The binder covers a patch of a SET domain-containing protein from the Terrabacteria group, where an exposed loop runs into a strand and lies beside further strands and a short helical turn. The surface mixes charged side chains, aromatic rings and accessible backbone. All structures and outcomes here come from a structural model, so read them as plausible predictions that no experiment has checked.

Target sequence: MRIIYIKDTGKYGRGIYAACDIKKGEFIEEAPLIVIPKDEWKQMRKSILSNYVFQWGEHKAIALGYGSLYNHSYTPNARYHTNVDNCTILFYAFSDIKTGDEITVNYNGDPYDNSPLWFDVID

Starting binder: NRELTPDEALLLNAQRLIEAGWTVSESTLEDMADVAYYILEGENPSPEEKARMVRAAREGLEASQ

A model of the two together, with the target as the first chain:
């Protein structure tokens, strides 16, 4: 059974929402990546993809599943961490998440990192 | 409704990865232990605590096979 779903609120576009209660520390999703080599990214960086990429060493990556669709918050209820072994990104609940809540991450990676987002590829 | 411990979170999360068809190497367990401990305790685990968590998770995974 899927514990998350996409919802388009119209105001902020699409977001990812909890279909059930999720406990702090609990795994949410492992999203497989398409890795974009640094040299290929040079040719694509002026595309819409720049709004959805993650850092992957010196390369970029697009997350499949719902992985590239989580919205940013400086007070997130989730966080992500790369899994090099599987070439994926793992999403975890950073706080208790109730059914119907939007699930958000800090695009800086660390939930406590208040750095401005201008140096990241963000919506 | 109580908070998960880092050990409970690690085992639960590893079991879910396996159920989803992913492999869970020692390196993956170490990374997952770091994340679970950081979320639940607010700090990074010591190398000794991480090693203990990983051993406990491996034992739990073996017991569920």

Mutations are always in the binder. Each mutant is built on and compared with the reference, the best design so far, which is initially the starting binder.

## Mutant 1: N13Q+R16N+D31N

In helix 1, N13 hydrogen-bonds to the backbone of target G25 and F27, while R16 forms a salt bridge with E26. Both rest against E26 and F27. D31, in helix 2, touches target H81.

The result is a large predicted loss, and the model cannot place the binder reliably. Glutamine may overshoot the backbone groups and asparagine cannot keep the salt bridge, but the three effects are inseparable.

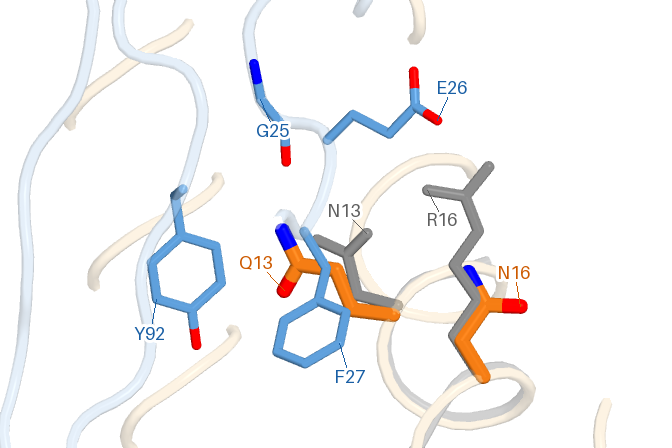
N13Q and R16N laid onto the reference pose near target G25, E26 and F27, with old side chains gray, new ones orange and target residues blue. Throughout, dashed lines are the polar contacts of just the one model drawn; a bond that most other predictions lack is treated as absent in the text.

## Mutant 2: R2M+E3A+N13D

In the N-terminal loop, R2's backbone hydrogen-bonds to target K23 and E3 pairs with K24. N13 bonds to the target's backbone.

This mutant is far inferior by the score, with no dependable pose. Alanine gives up the salt bridge, and aspartate lacks asparagine's side-chain hydrogen-bond donor while bringing negative charge near target E26. Either could be costly.

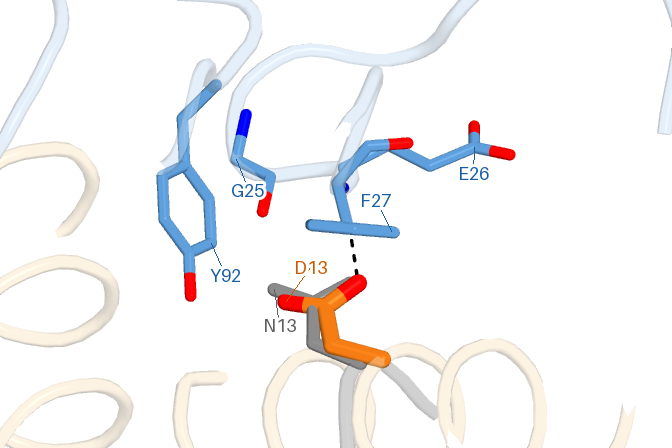
N13D beside target G25, E26 and F27.

## Mutant 3: L4F+I39L

L4, in the same loop, lies against target K23. I39, in helix 2, nestles among target K24, G25, R79, Y92 and F94.

Together they give a large predicted loss and leave the docking uncertain. Leucine has isoleucine's volume but branches differently, so this site may be selective for shape. The bulkier F4 could also be responsible.

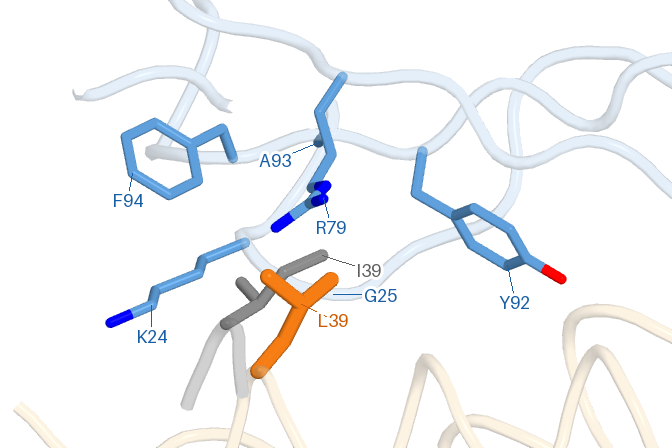
I39L among target K24, G25, R79, Y92 and F94.

## Mutant 4: L17M+I39K

L17, in helix 1, contacts target F27 and E30, and I39 sits against the rings of Y92 and F94.

The predicted loss is large, and no clear binding mode emerges. Lysine would put a positive charge in a partly nonpolar site flanked by target K24 and R79, which looks more disruptive than the methionine.

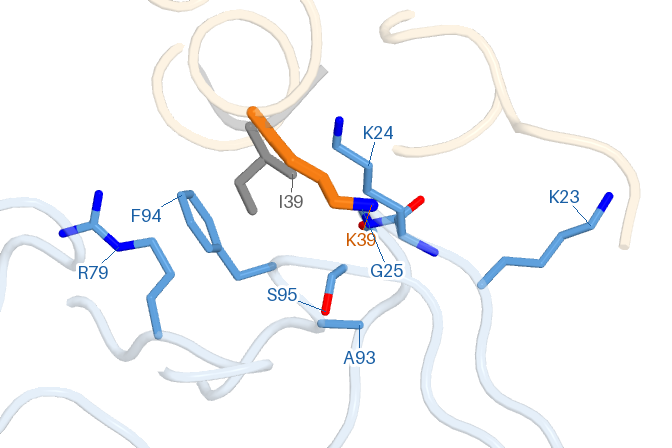
I39K laid onto the reference pose near target K24, R79 and F94.

## Mutant 5: A20R+W22Y

A20, in helix 1, has no lasting target contact. W22, in the following loop, spreads over target E30, P32, N86 and T88.

The pair is superior by the score and becomes the reference. R20 only grazes F27 and E30, while Y22 keeps E30 and N86. Positive charge near E30 may help, or the smaller ring may fit more easily, but the contacts do not settle it.

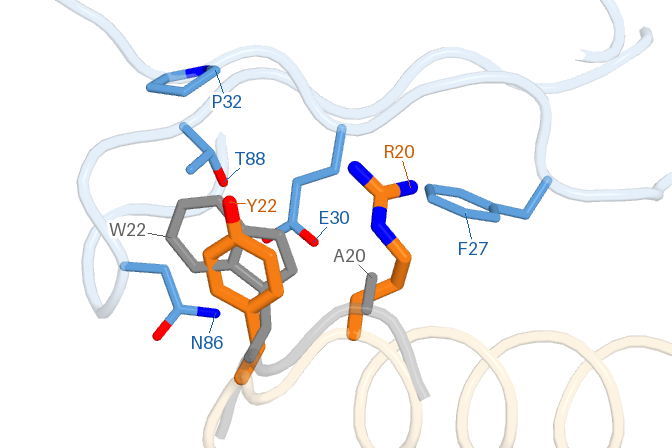
W22Y and A20R with target F27, E30, P32, N86 and T88.

## Mutant 6: V35L+I39E

V35 touches target H81 and Y92. One turn along helix 2, I39 shares Y92 and reaches F94.

A large predicted loss follows, with the binder's position unresolved. Target K24 and R79 might seem to welcome glutamate, but covering aromatic rings with a carboxylate is probably expensive. Leucine may also crowd position 35.

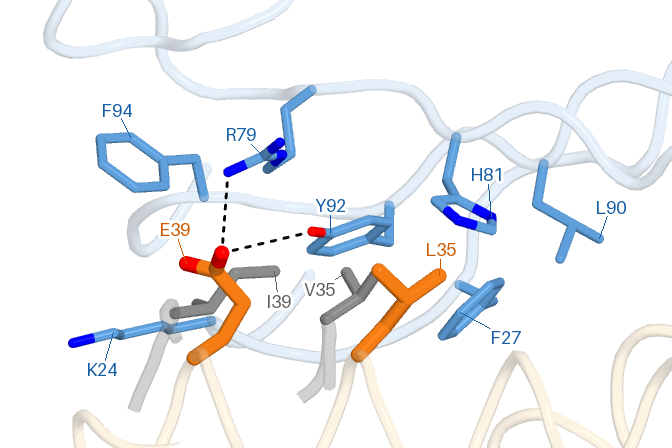
I39E and V35L near target K24, R79, H81, Y92 and F94.

## Mutant 7: N1Q+L40E

N1 just brushes target K23, and L40, in helix 2, leans on K24.

By the score this is far inferior, and the model finds no convincing arrangement. Since N1 does so little, L40E is the likelier cause. A lysine offers a hydrocarbon stem as well as a charge, and position 40 may need to cover that stem.

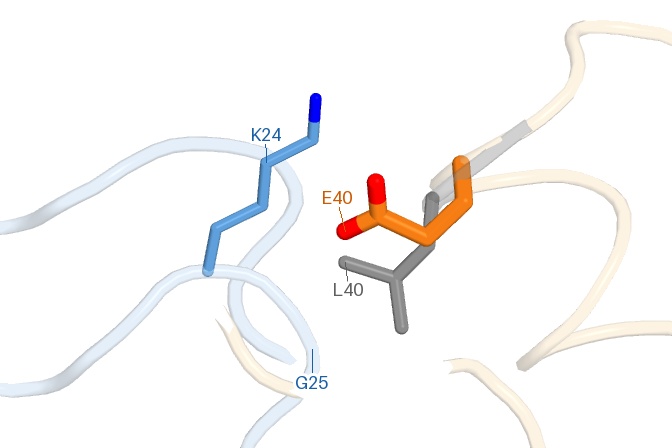
L40E beside target K24 and G25.

## Mutant 8: I39E+L40I

Both residues contact target K24, with I39 also reaching Y92 and F94.

Here too the predicted loss is large and the pose unreliable. I39E has now fared badly with two different partners, strengthening the suspicion that charge does not suit this site.

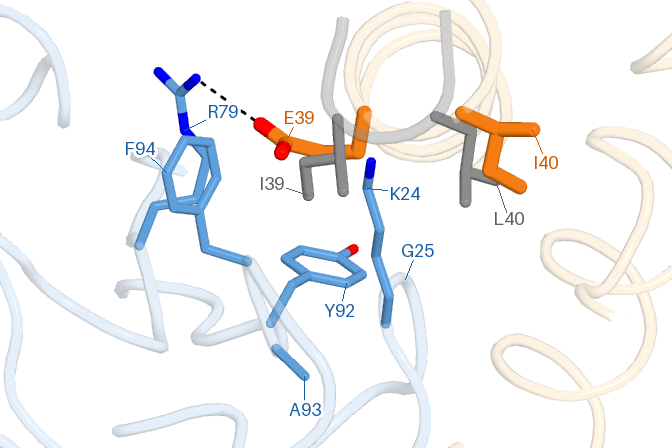
I39E and L40I near target K24, G25, R79, Y92 and F94.

## Mutant 9: S25T+L40W+A56K

S25, in the loop before helix 2, hydrogen-bonds to target D85. L40 touches K24, and A56, in helix 3, has no regular target contact.

This is a large predicted gain, and all three mutations join the reference. T25 keeps its hydrogen bond and also presses against D85. W40 covers target K24 and G25, while K56 makes no steady contact.

Elsewhere, binder A9 meets G25, and R16 gives up its E26 salt bridge while gaining hydrogen bonds to the backbone of target F27 and I28. Binder L17 loses its contact with E30, and S27 its hydrogen bond to D85. Broader coverage by the indole and threonine's extra methyl are plausible explanations, though no mutation is tested alone.

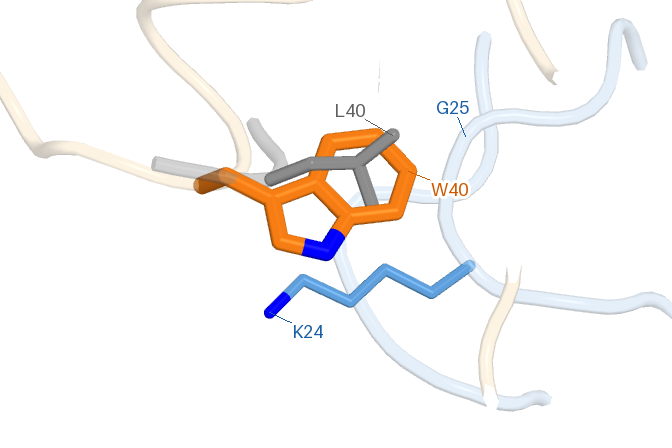
L40W beside target K24 and G25.

## Mutant 10: L17H+I39M

In the new reference, L17 rests on target F27, and I39 on K24, Y92 and F94.

The mutant comes out far inferior by the score, without a trustworthy pose. Histidine makes the F27 contact more polar, and flexible methionine may not reproduce isoleucine's compact fit.

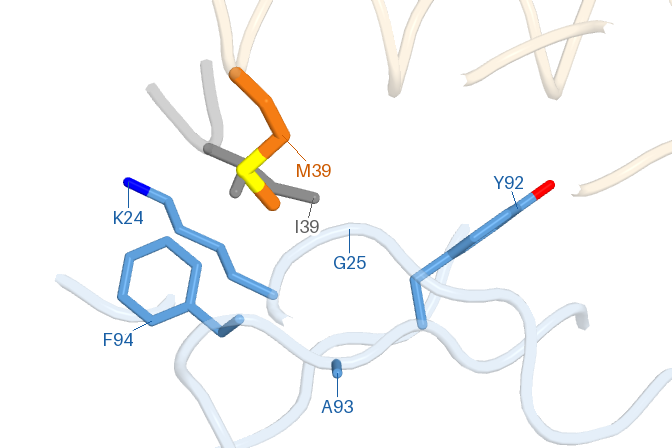
I39M among target K24, G25, Y92 and F94.

## Mutant 11: E3K+A9G

E3 forms a salt bridge with target K24, and A9, in helix 1, sits against G25.

The model returns a large predicted loss, and neither new residue keeps a stable target contact. Lysine turns attraction to K24 into likely repulsion. Glycine removes the methyl touching G25 and may loosen the helix.

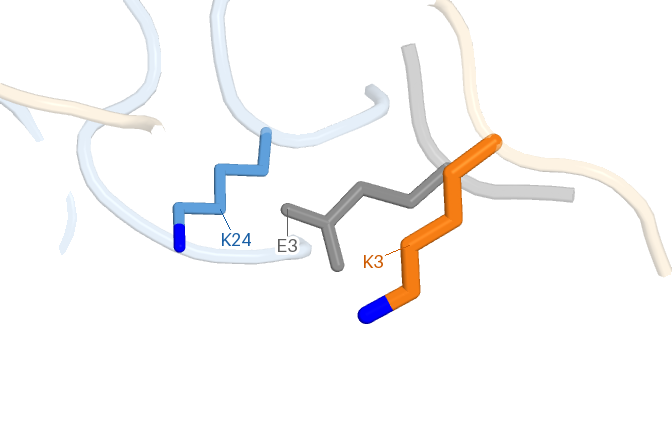
E3K near target K24.

## Mutant 12: R20K+I39L

In this reference, R20 forms a salt bridge with target E30. I39 contacts K24, Y92 and F94.

Conservative as they look, these mutations bring a large predicted loss and an ill-defined complex. Lysine keeps the charge but has less reach than arginine. Since mutant 3 also carries I39L, the shape at position 39 is a reasonable suspect.

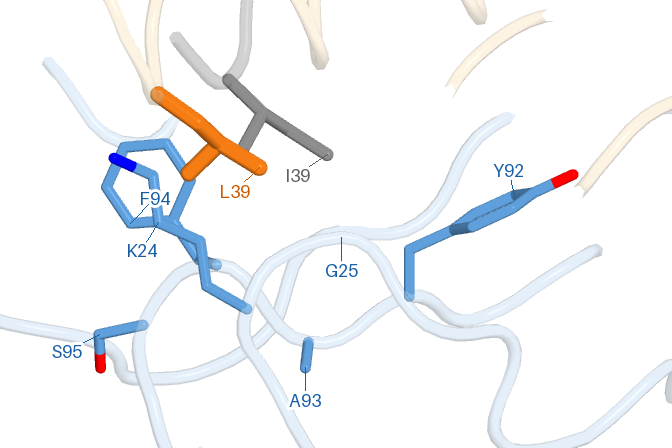
I39L among target K24, G25, Y92 and F94.

## Mutant 13: L17W+V35W+Y38V

L17 touches target F27, and V35 touches H81 and Y92. Y38, in helix 2, hydrogen-bonds to target D110 and lies against D110 and Y112.

The combination is far inferior by the score, and the binder shifts. W17 still meets F27, W35 keeps only H81, and V38 touches R79 instead of D110 and Y112. Binder R16 regains its E26 salt bridge but loses its hold on F27 and I28. The tryptophans may push the helices out of place, while valine cannot supply tyrosine's reach or hydroxyl.

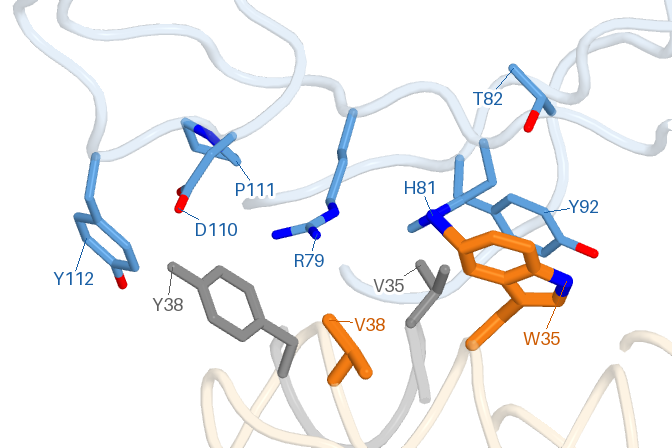
V35W and Y38V near target R79, H81, Y92, D110 and Y112.

## Mutant 14: R16W+I39Y

R16 hydrogen-bonds to the backbone of target F27 and I28, lies along F27 and forms a salt bridge with E30. I39 sits by Y92 and F94.

Two aromatic replacements produce a large predicted loss, with no settled docking. Tryptophan cannot reproduce arginine's polar network, and tyrosine may be too big for position 39.

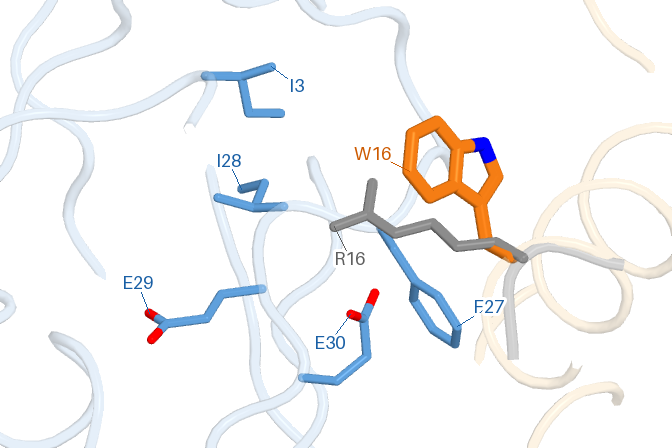
R16W laid onto the reference pose near target F27, I28 and E30.

## Mutant 15: R16E+L17I+S27T

R16 engages target E30 and the nearby backbone, and L17 touches F27. Binder S27, in helix 2, only skims target D85.

The score marks this as far inferior, and the placement is doubtful. Charge reversal is the likeliest reason, since glutamate would face E30 and cannot donate hydrogen bonds to backbone carbonyls. The two milder mutations may contribute.

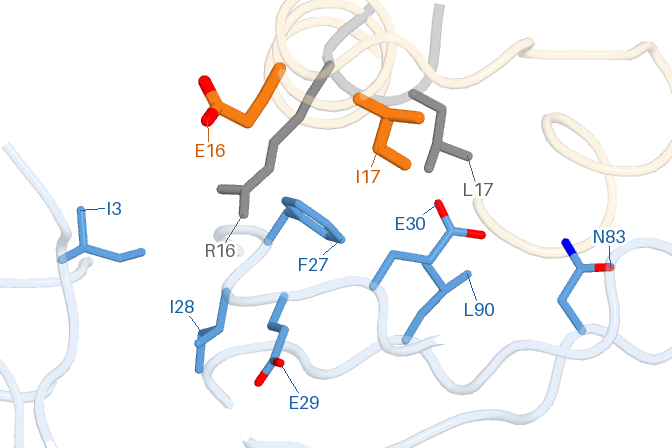
R16E and L17I near target F27, I28, E29 and E30.

## Mutant 16: T23Y+V35R+I39V

T23, in the loop after helix 1, hydrogen-bonds through its backbone to target N86. V35 contacts H81 and Y92, and I39 contacts K24, Y92 and F94.

The outcome is a large predicted loss with no credible pose. Arginine brings bulk and charge to a compact nonpolar contact, and valine may underfill position 39. Tyrosine could keep the backbone bond, so its role is unclear.

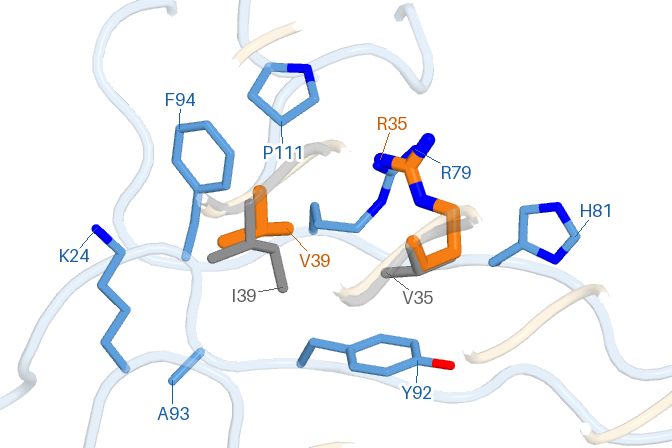
V35R and I39V laid onto the reference pose near target R79, H81, Y92 and F94.

## Mutant 17: E3Q+A9E

E3 pairs with target K24, and A9 lies close against G25.

This mutant is far inferior by the score, and the model cannot decide where it sits. Glutamine removes the charge pairing, while glutamate may be too large beside G25 and too close to target E26.

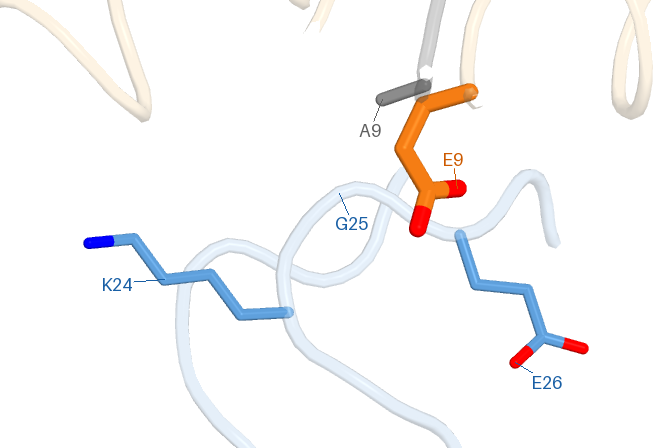
A9E near target K24, G25 and E26.

## What this target wants

The best design is mutant 9, which carries A20R+W22Y+S25T+L40W+A56K. It is far superior to the start by the score, and its interface is predicted with confidence.

Final binder: NRELTPDEALLLNAQRLIERGYTVTESTLEDMADVAYYIWEGENPSPEEKARMVRKAREGLEASQ

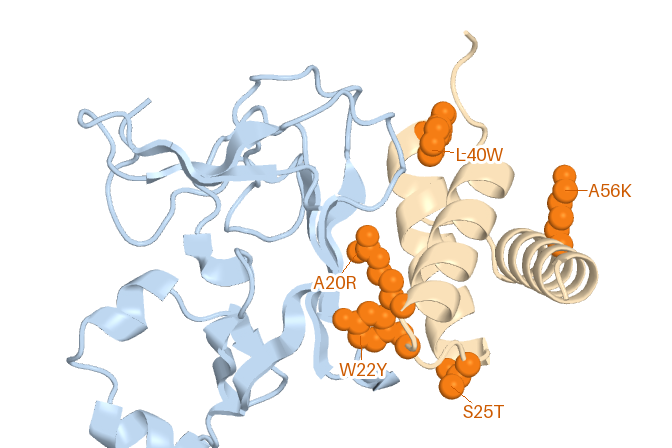
The final complex, with the target pale blue, the binder pale orange and side chains that differ from the start as orange spheres.

Because mutations always come in groups, preferences at single positions are inferences. Along helix 1, the predictions favor a small A9 against target G25, N13 and R16 bonding to target backbone, L17 on F27, and arginines at 16 and 20 facing E30. In the loops, they favor an acidic E3 for target K24, Y22 and T23 by N86, and T25 by D85.

On helix 2, they favor a compact V35 at target H81 and Y92, Y38 reaching D110 and Y112, and a broad W40 over K24 and G25. Position 39 appears to need isoleucine, since every mutant replacing it, even with leucine or valine, is a large predicted loss.

The predictions argue against charge or extra bulk at 35 and 39, acidic residues at 9, 13, 16 and 40, and removing the negative charge at 3.